The target is a PIN domain-containing protein from Lentisphaera.

Target sequence: MNILLDTHAFICFSSNQMDKLSQKAISSFLGINNEIFLSKASIWEMAIKINIGKIRLSKSVESLISTAVKNNIKILNTELKHILNYQKLKLHHNDPFDRLIISSAYSEQMKIISCDEKFSLYEEIVDIIW

Starting binder sequence: SSAEALEMLLFMRAIWEQDKNLPDDEDNWWWDWFFMLFGEGGLPYAEYSPEEREAKKEEIGETLDRLIAEYEALQ

Backbone model:
Amino acid sequence: MNILLDTHAFICFSSNQMDKLSQKAISSFLGINNEIFLSKASIWEMAIKINIGKIRLSKSVESLISTAVKNNIKILNTELKHILNYQKLKLHHNDPFDRLIISSAYSEQMKIISCDEKFSLYEEIVDIIW
Amino acid sequence: SSAEALEMLLFMRAIWEQDKNLPDDEDNWWWDWFFMLFGEGGLPYAEYSPEEREAKKEEIGETLDRLIAEYEALQ
């Protein structure tokens, strides 16, 4: 099963904050038949939010990504079809990076690990794991 | 790469266009990002007047269109 992490879930996994993750999220992440992806959109979101002072992380984004790749997390590049599908999404979630994550998962037929309540409003097009 | 830059510019242009259809009751952090990129290190988005915001947004839209055309020509 191909599974895309939202940005918050990725930060939790990469920072060893397991107490902030549901058991279903943890078991899905660790599933031997599952392939885990991080969108390039999440990488951009983290880098931008650090640069504008909206978040602070204990490790650099580069360090987090390096560790993730070593743990077999695959990077999903953003493609034009993800952006075109993004433009068609209902605006249930105001954050454009979260909507791009949703459209990318829809385009690639991936499930999403997310605790964000607004992601569940897209359950007719993507499966949300939490 | 220039292809990755074009994709980001197209995404930013889509954000710019969709803003008119979003409610005002959410965090506008993507406008802090845009103002930082296309402004001259001014105030946070929340500190501008509504008139200043609209003028700056229009300038950003024009800049995005110009940059997109430039990057498309490089493909």
């Amino acid at each position: 099963m191909n599974i895309l992490l939202d940005t918050h879930a990725f930060i939790c996994f990469s920072s060893n904050q397991m107490d902030k993750l549901s058991q279903k999220a943890i078991s899905s992440f660790l599933g031997i038949n599952n392939e885990i992806f991080l969108s390039k959109a999440s990488i951009w979101e983290m880098a931008i939010k650090i640069n504008i002072g909206k978040i602070r992380l204990s490790k650099s984004v580069e360090s987090l990504i390096s560790t993730a790749v070593k743990n077999n997390i695959k990077i999903l590049n953003t493609e034009l079809k993800h952006i075109l599908n993004y433009q068609k999404l209902k605006l249930h979630h105001n954050d454009p990076f979260d909507r791009l994550i949703i459209s990318s998962a829809y385009s690639e037929q991936m499930k999403i690990i997310s605790c964000d309540e607004k992601f569940s409003l897209y359950e007719e097009i993507v499966d949300i794991i939490w | 790469s220039s292809a990755e830059a074009l994709e980001m510019l197209l995404f930013m242009r889509a954000i710019w266009e969709q803003d008119k259809n979003l409610p005002d009751d959410e965090d506008n952090w993507w406008w802090d990002w845009f103002f930082m990129l296309f402004g001259e290190g001014g105030l946070p988005y929340a500190e501008y007047s509504p008139e200043e915001r609209e003028a700056k947004k229009e300038e950003i839209g024009e800049t995005l269109d110009r940059l997109i055309a430039e990057y498309e020509a490089l493909q």

All structures and binding effects described here are computed predictions, not experimental measurements.

## Mutant 1: M8->F

M8->F makes the starting design much less likely to bind, by the model. In the binder's first helix, M8 packs against target W44. Phenylalanine is also hydrophobic but bulkier and more rigid. The mutant yields no reliable bound structure, so the cause cannot be traced to a contact.

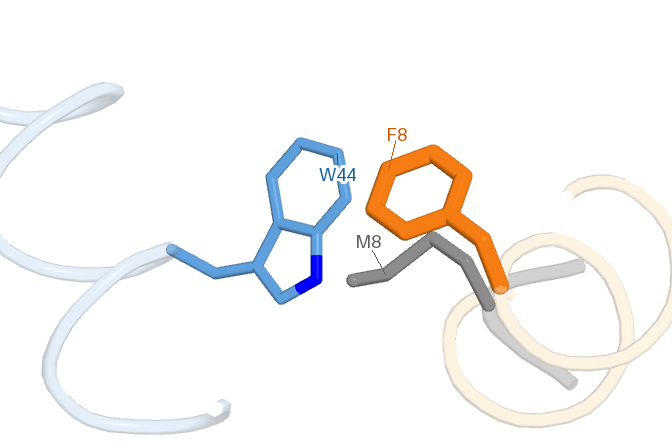
M8->F beside target W44, with the old side chain in gray, the new one in orange and the target in blue. Throughout, dashed lines are the polar contacts of just the one model drawn; only those that persist from model to model count as bonds in the text.

## Mutant 2: M8->R

M8->R is expected to reduce affinity sharply. Arginine keeps the contact with target W44, while binder F11 and M12 also reach W44 and binder L22 loses target N94. A charge may be poorly accommodated here, but the contacts do not explain so large a loss.

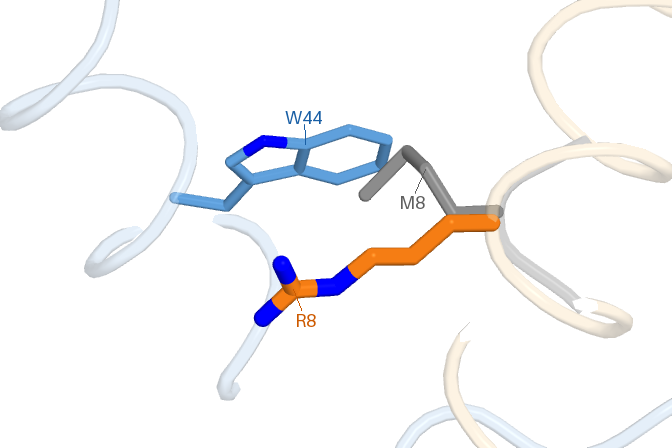
M8->R with target W44.

## Mutant 3: L22->G

With L22->G, the model rates the design less likely to bind. L22 lies in a binder loop and packs against target L91 and N94, whereas glycine makes no lasting contact. Removing the side chain probably costs this packing and may also loosen the loop.

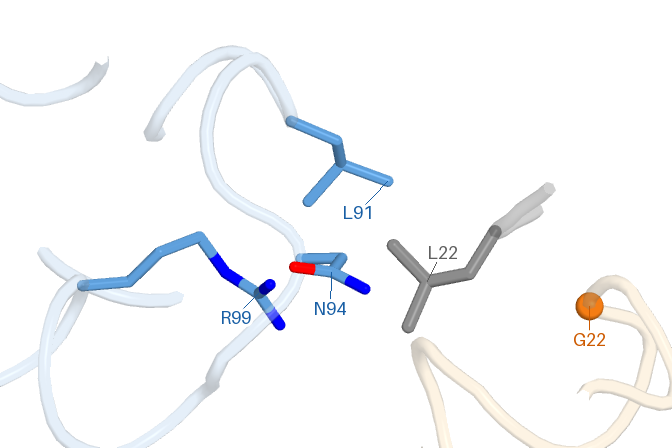
L22->G with target L91, N94 and R99.

## Mutant 4: W33->I

A large drop in affinity is predicted for W33->I. From the binder's second helix, W33 rests against target I48 and F97. With isoleucine, the model cannot place the binder with confidence, suggesting that a small branched side chain cannot replace the broad indole ring.

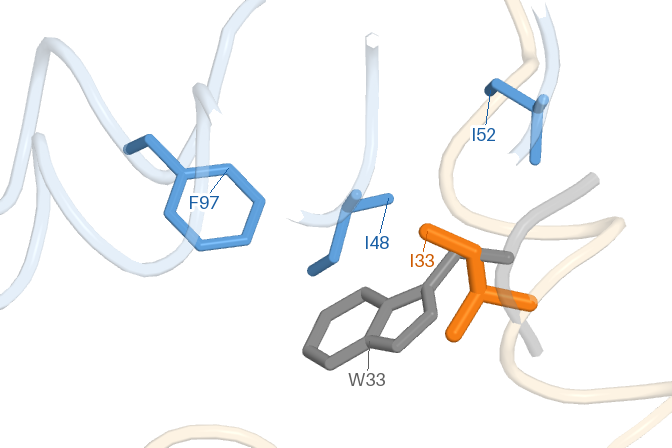
W33->I with target I48, I52 and F97.

## Mutant 5: E7->I

E7->I is expected to enhance affinity. E7, in the binder's first helix, only grazes target T78, E79, L80 and I83, while isoleucine packs against the first three. Binder F11 also gains target W44 and I83, and binder Q18 adds a hydrogen bond to the backbone of target Y86, although binder L22 loses target N94. A nonpolar side chain plausibly suits L80 better and removes a negative charge near E79. This mutant becomes the running best.

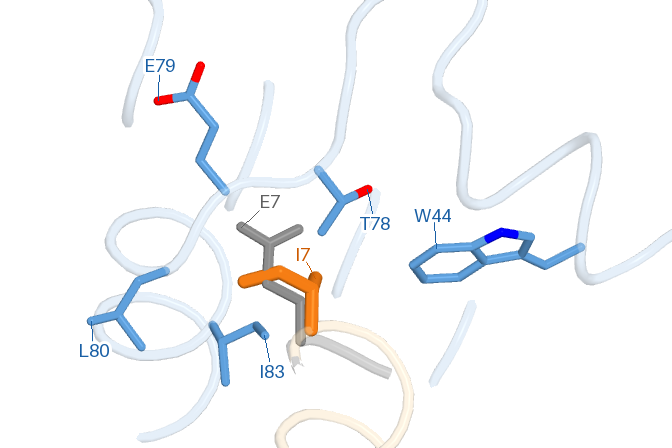
E7->I with target W44, T78, E79, L80 and I83.

## Mutant 6: M8->F

Made on the running best, which now carries I7, M8->F leaves predicted affinity essentially unchanged. Phenylalanine packs against target W44 as methionine does. The contrast with mutant 1 suggests that the improved interface tolerates a substitution that the starting one cannot. M8 is retained.

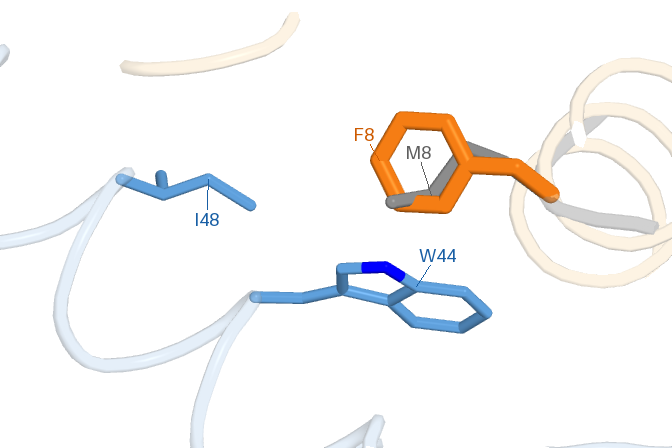
M8->F with target W44 and I48.

## Mutant 7: I15->D

By the model, I15->D leaves the design far less likely to bind. I15, in the binder's first helix, packs against target P96, and no dependable complex is predicted with aspartate. The likely cause is a short, charged side chain facing a nonpolar ring that cannot compensate for its loss of surrounding water.

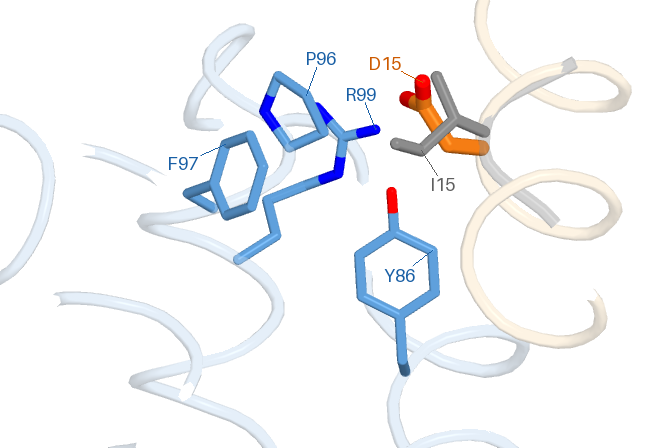
I15->D with target Y86, P96, F97 and R99.

## Mutant 8: M36->K

M36->K makes the design more likely to bind, by the model. In the binder's second helix, M36 packs against target I52. Lysine instead hydrogen bonds to both the side chain and the backbone of target N51. Elsewhere, binder I7 gains target I83 and binder L22 regains target N94. The long, amine-tipped side chain appears well suited to reaching these polar groups. The running best now carries E7->I+M36->K.

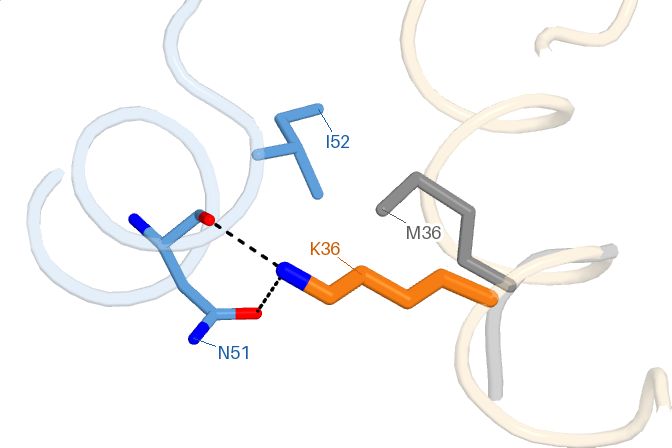
M36->K with target N51 and I52.

## Mutant 9: W29->I

W29->I is expected to reduce affinity greatly. W29, in the binder's second helix, lies against target E45, I48, K49, I52, K54, D95 and F97, and hydrogen bonds to D95. Isoleucine retains only I52 and K54. Binder W30 and W33 pick up some of the vacated contacts, but binder L22 loses its packing. Isoleucine seems too small for this site, and its side chain cannot donate a hydrogen bond.

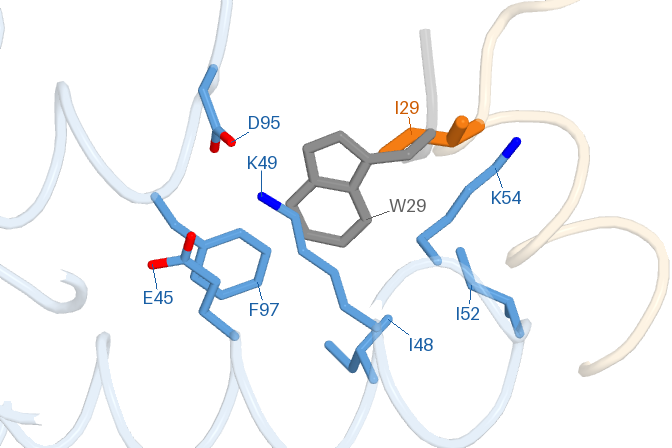
W29->I with target E45, I48, K49, I52, K54, D95 and F97.

## Mutant 10: W29->D

For W29->D, the model predicts much lower affinity. Aspartate contacts only target I52 and K54, forming a salt bridge with K54, as binder D27 now also does. These charge pairs apparently cannot make up for the tryptophan's extensive packing and its hydrogen bond to target D95.

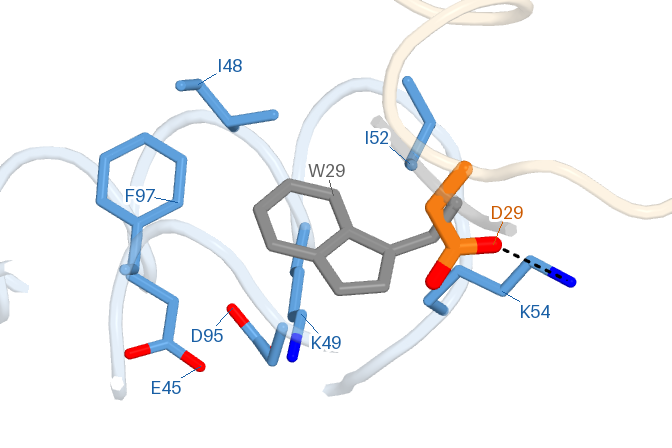
W29->D with target E45, I48, K49, I52, K54, D95 and F97.

## Mutant 11: M8->L

With M8->L, the design is about as likely to bind as the running best, by the model. Leucine preserves the packing against target W44, while binder I7 loses target I83. With I7 present, methionine, phenylalanine and leucine all appear adequate at position 8. The substitution is not carried forward.

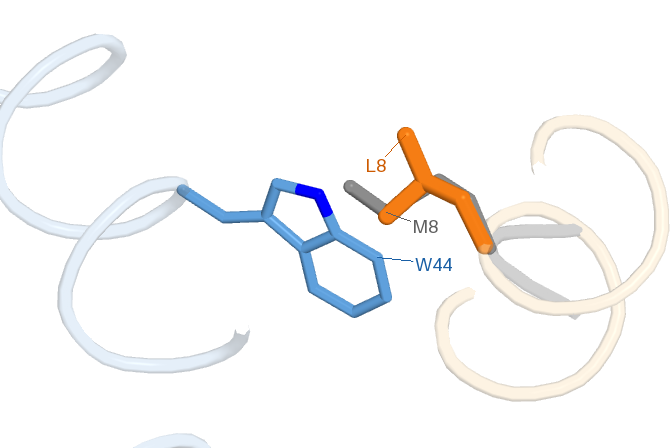
M8->L with target W44.

## Mutant 12: W33->F

Predicted affinity falls steeply with W33->F. Phenylalanine keeps target I48 but loses F97, and binder I7 and L22 each give up a contact. A salt bridge from binder D19 to target R99 does not offset these losses. Aromatic character alone seems insufficient, probably because spanning I48 and F97 takes the larger ring system.

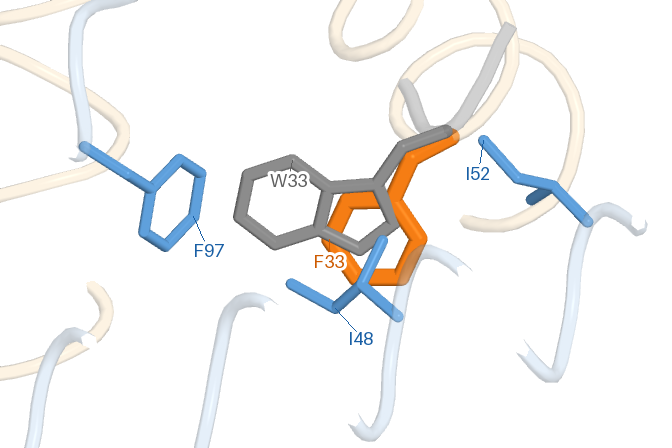
W33->F with target I48, I52 and F97.

## Mutant 13: L10->Y

L10->Y is expected to have little effect on affinity. L10, in the binder's first helix, only brushes target L80 and I83. Tyrosine packs against L80, but binder I7 loses I83, so the changes may cancel. The running best keeps L10.

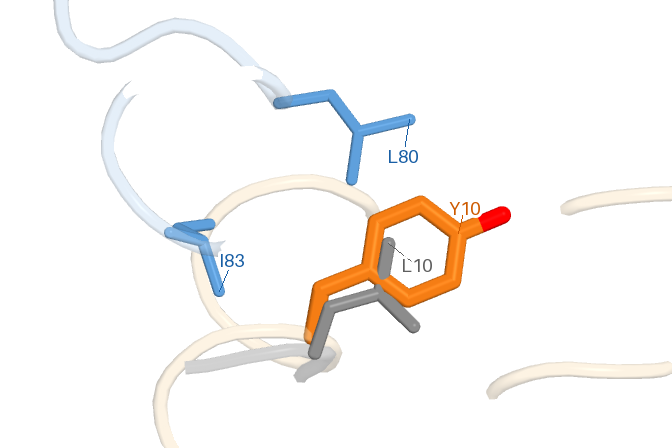
L10->Y with target L80 and I83.

## Mutant 14: W33->R

The model finds the design much less likely to bind with W33->R and gives no trustworthy bound arrangement. Arginine is long, but flexible and charged, and is presumably a poor partner for the nonpolar target I48 and F97. As with isoleucine and phenylalanine, the result points to a need for tryptophan's broad surface.

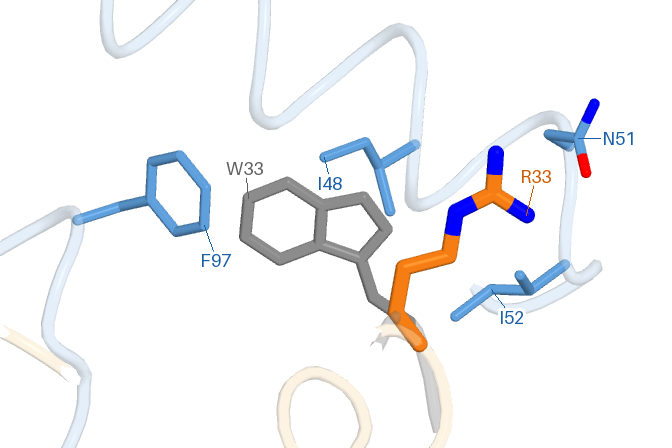
W33->R with target I48, N51, I52 and F97.

## Mutant 15: W30->T

W30->T is expected to reduce affinity. From the binder's second helix, W30 covers N94, D95 and P96 of the target, whereas threonine reaches only P96. Binder I7, L22 and W29 each lose a contact as well. The small side chain probably leaves too much of this stretch uncovered.

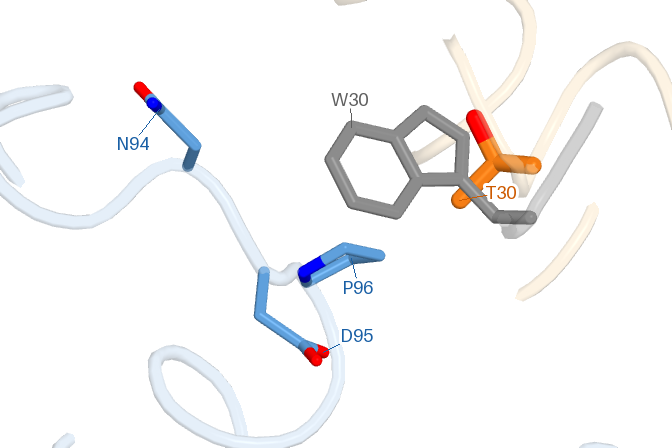
W30->T with target N94, D95 and P96.

## Mutant 16: L10->V

No appreciable change in affinity is predicted for L10->V. Where leucine is only in slight contact, valine packs against target I83, and binder D25 gains a hydrogen bond to target N94. Binder I7, however, loses target E79 and I83. As with tyrosine, contacts seem to be redistributed without net benefit, and L10 stays.

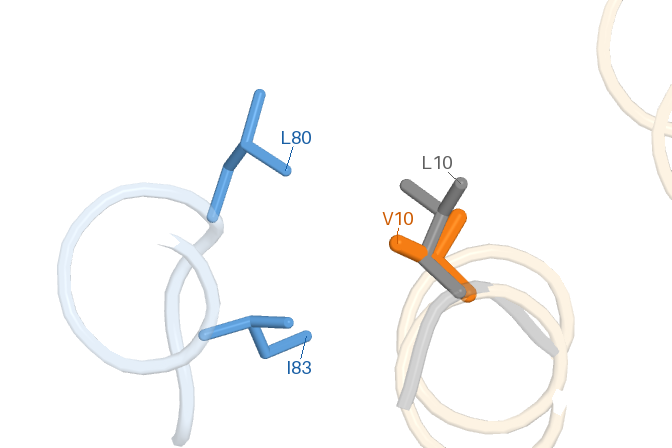
L10->V with target L80 and I83.

## Final design and interface preferences

The best design overall is mutant 8, which carries E7->I+M36->K. By the model, it is far more likely to bind than the starting design, and its interface is predicted with confidence.

Final binder sequence: SSAEALIMLLFMRAIWEQDKNLPDDEDNWWWDWFFKLFGEGGLPYAEYSPEEREAKKEEIGETLDRLIAEYEALQ

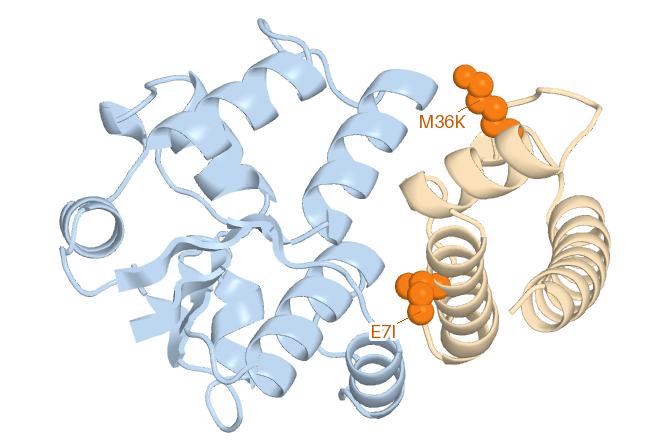
The whole final complex, with the target in pale blue, the binder in pale orange and the side chains that differ from the start as orange spheres.

The predictions favor tryptophan at three positions in the binder's second helix. W29 fills the site around target I48, I52 and F97 and hydrogen bonds to D95, W33 spans target I48 and F97, and W30 covers target N94 through P96. At binder position 36, they prefer lysine, which hydrogen bonds to target N51, over methionine.

In the binder's first helix and the loop that follows, the predictions favor nonpolar side chains: I7 against target L80 and its neighbors, I15 against target P96, and L22 against target L91. With I7 present, position 8 accepts methionine, leucine or phenylalanine against target W44, and position 10 accepts leucine, tyrosine or valine. Binder F11 packs across target W44, I83, Y86, P96, F97 and L100, and binder Q18 hydrogen bonds to target Y86 and R99, but neither is varied, so their preferences remain untested.

The predictions argue against replacing any of the three interface tryptophans with a smaller or charged side chain, removing the side chain at position 22, or placing aspartate at position 15. Arginine at position 8 is also disfavored, although it is tested only in the starting design. Added contacts, including salt bridges, are not expected to enhance affinity when they come at the cost of the tryptophans' packing.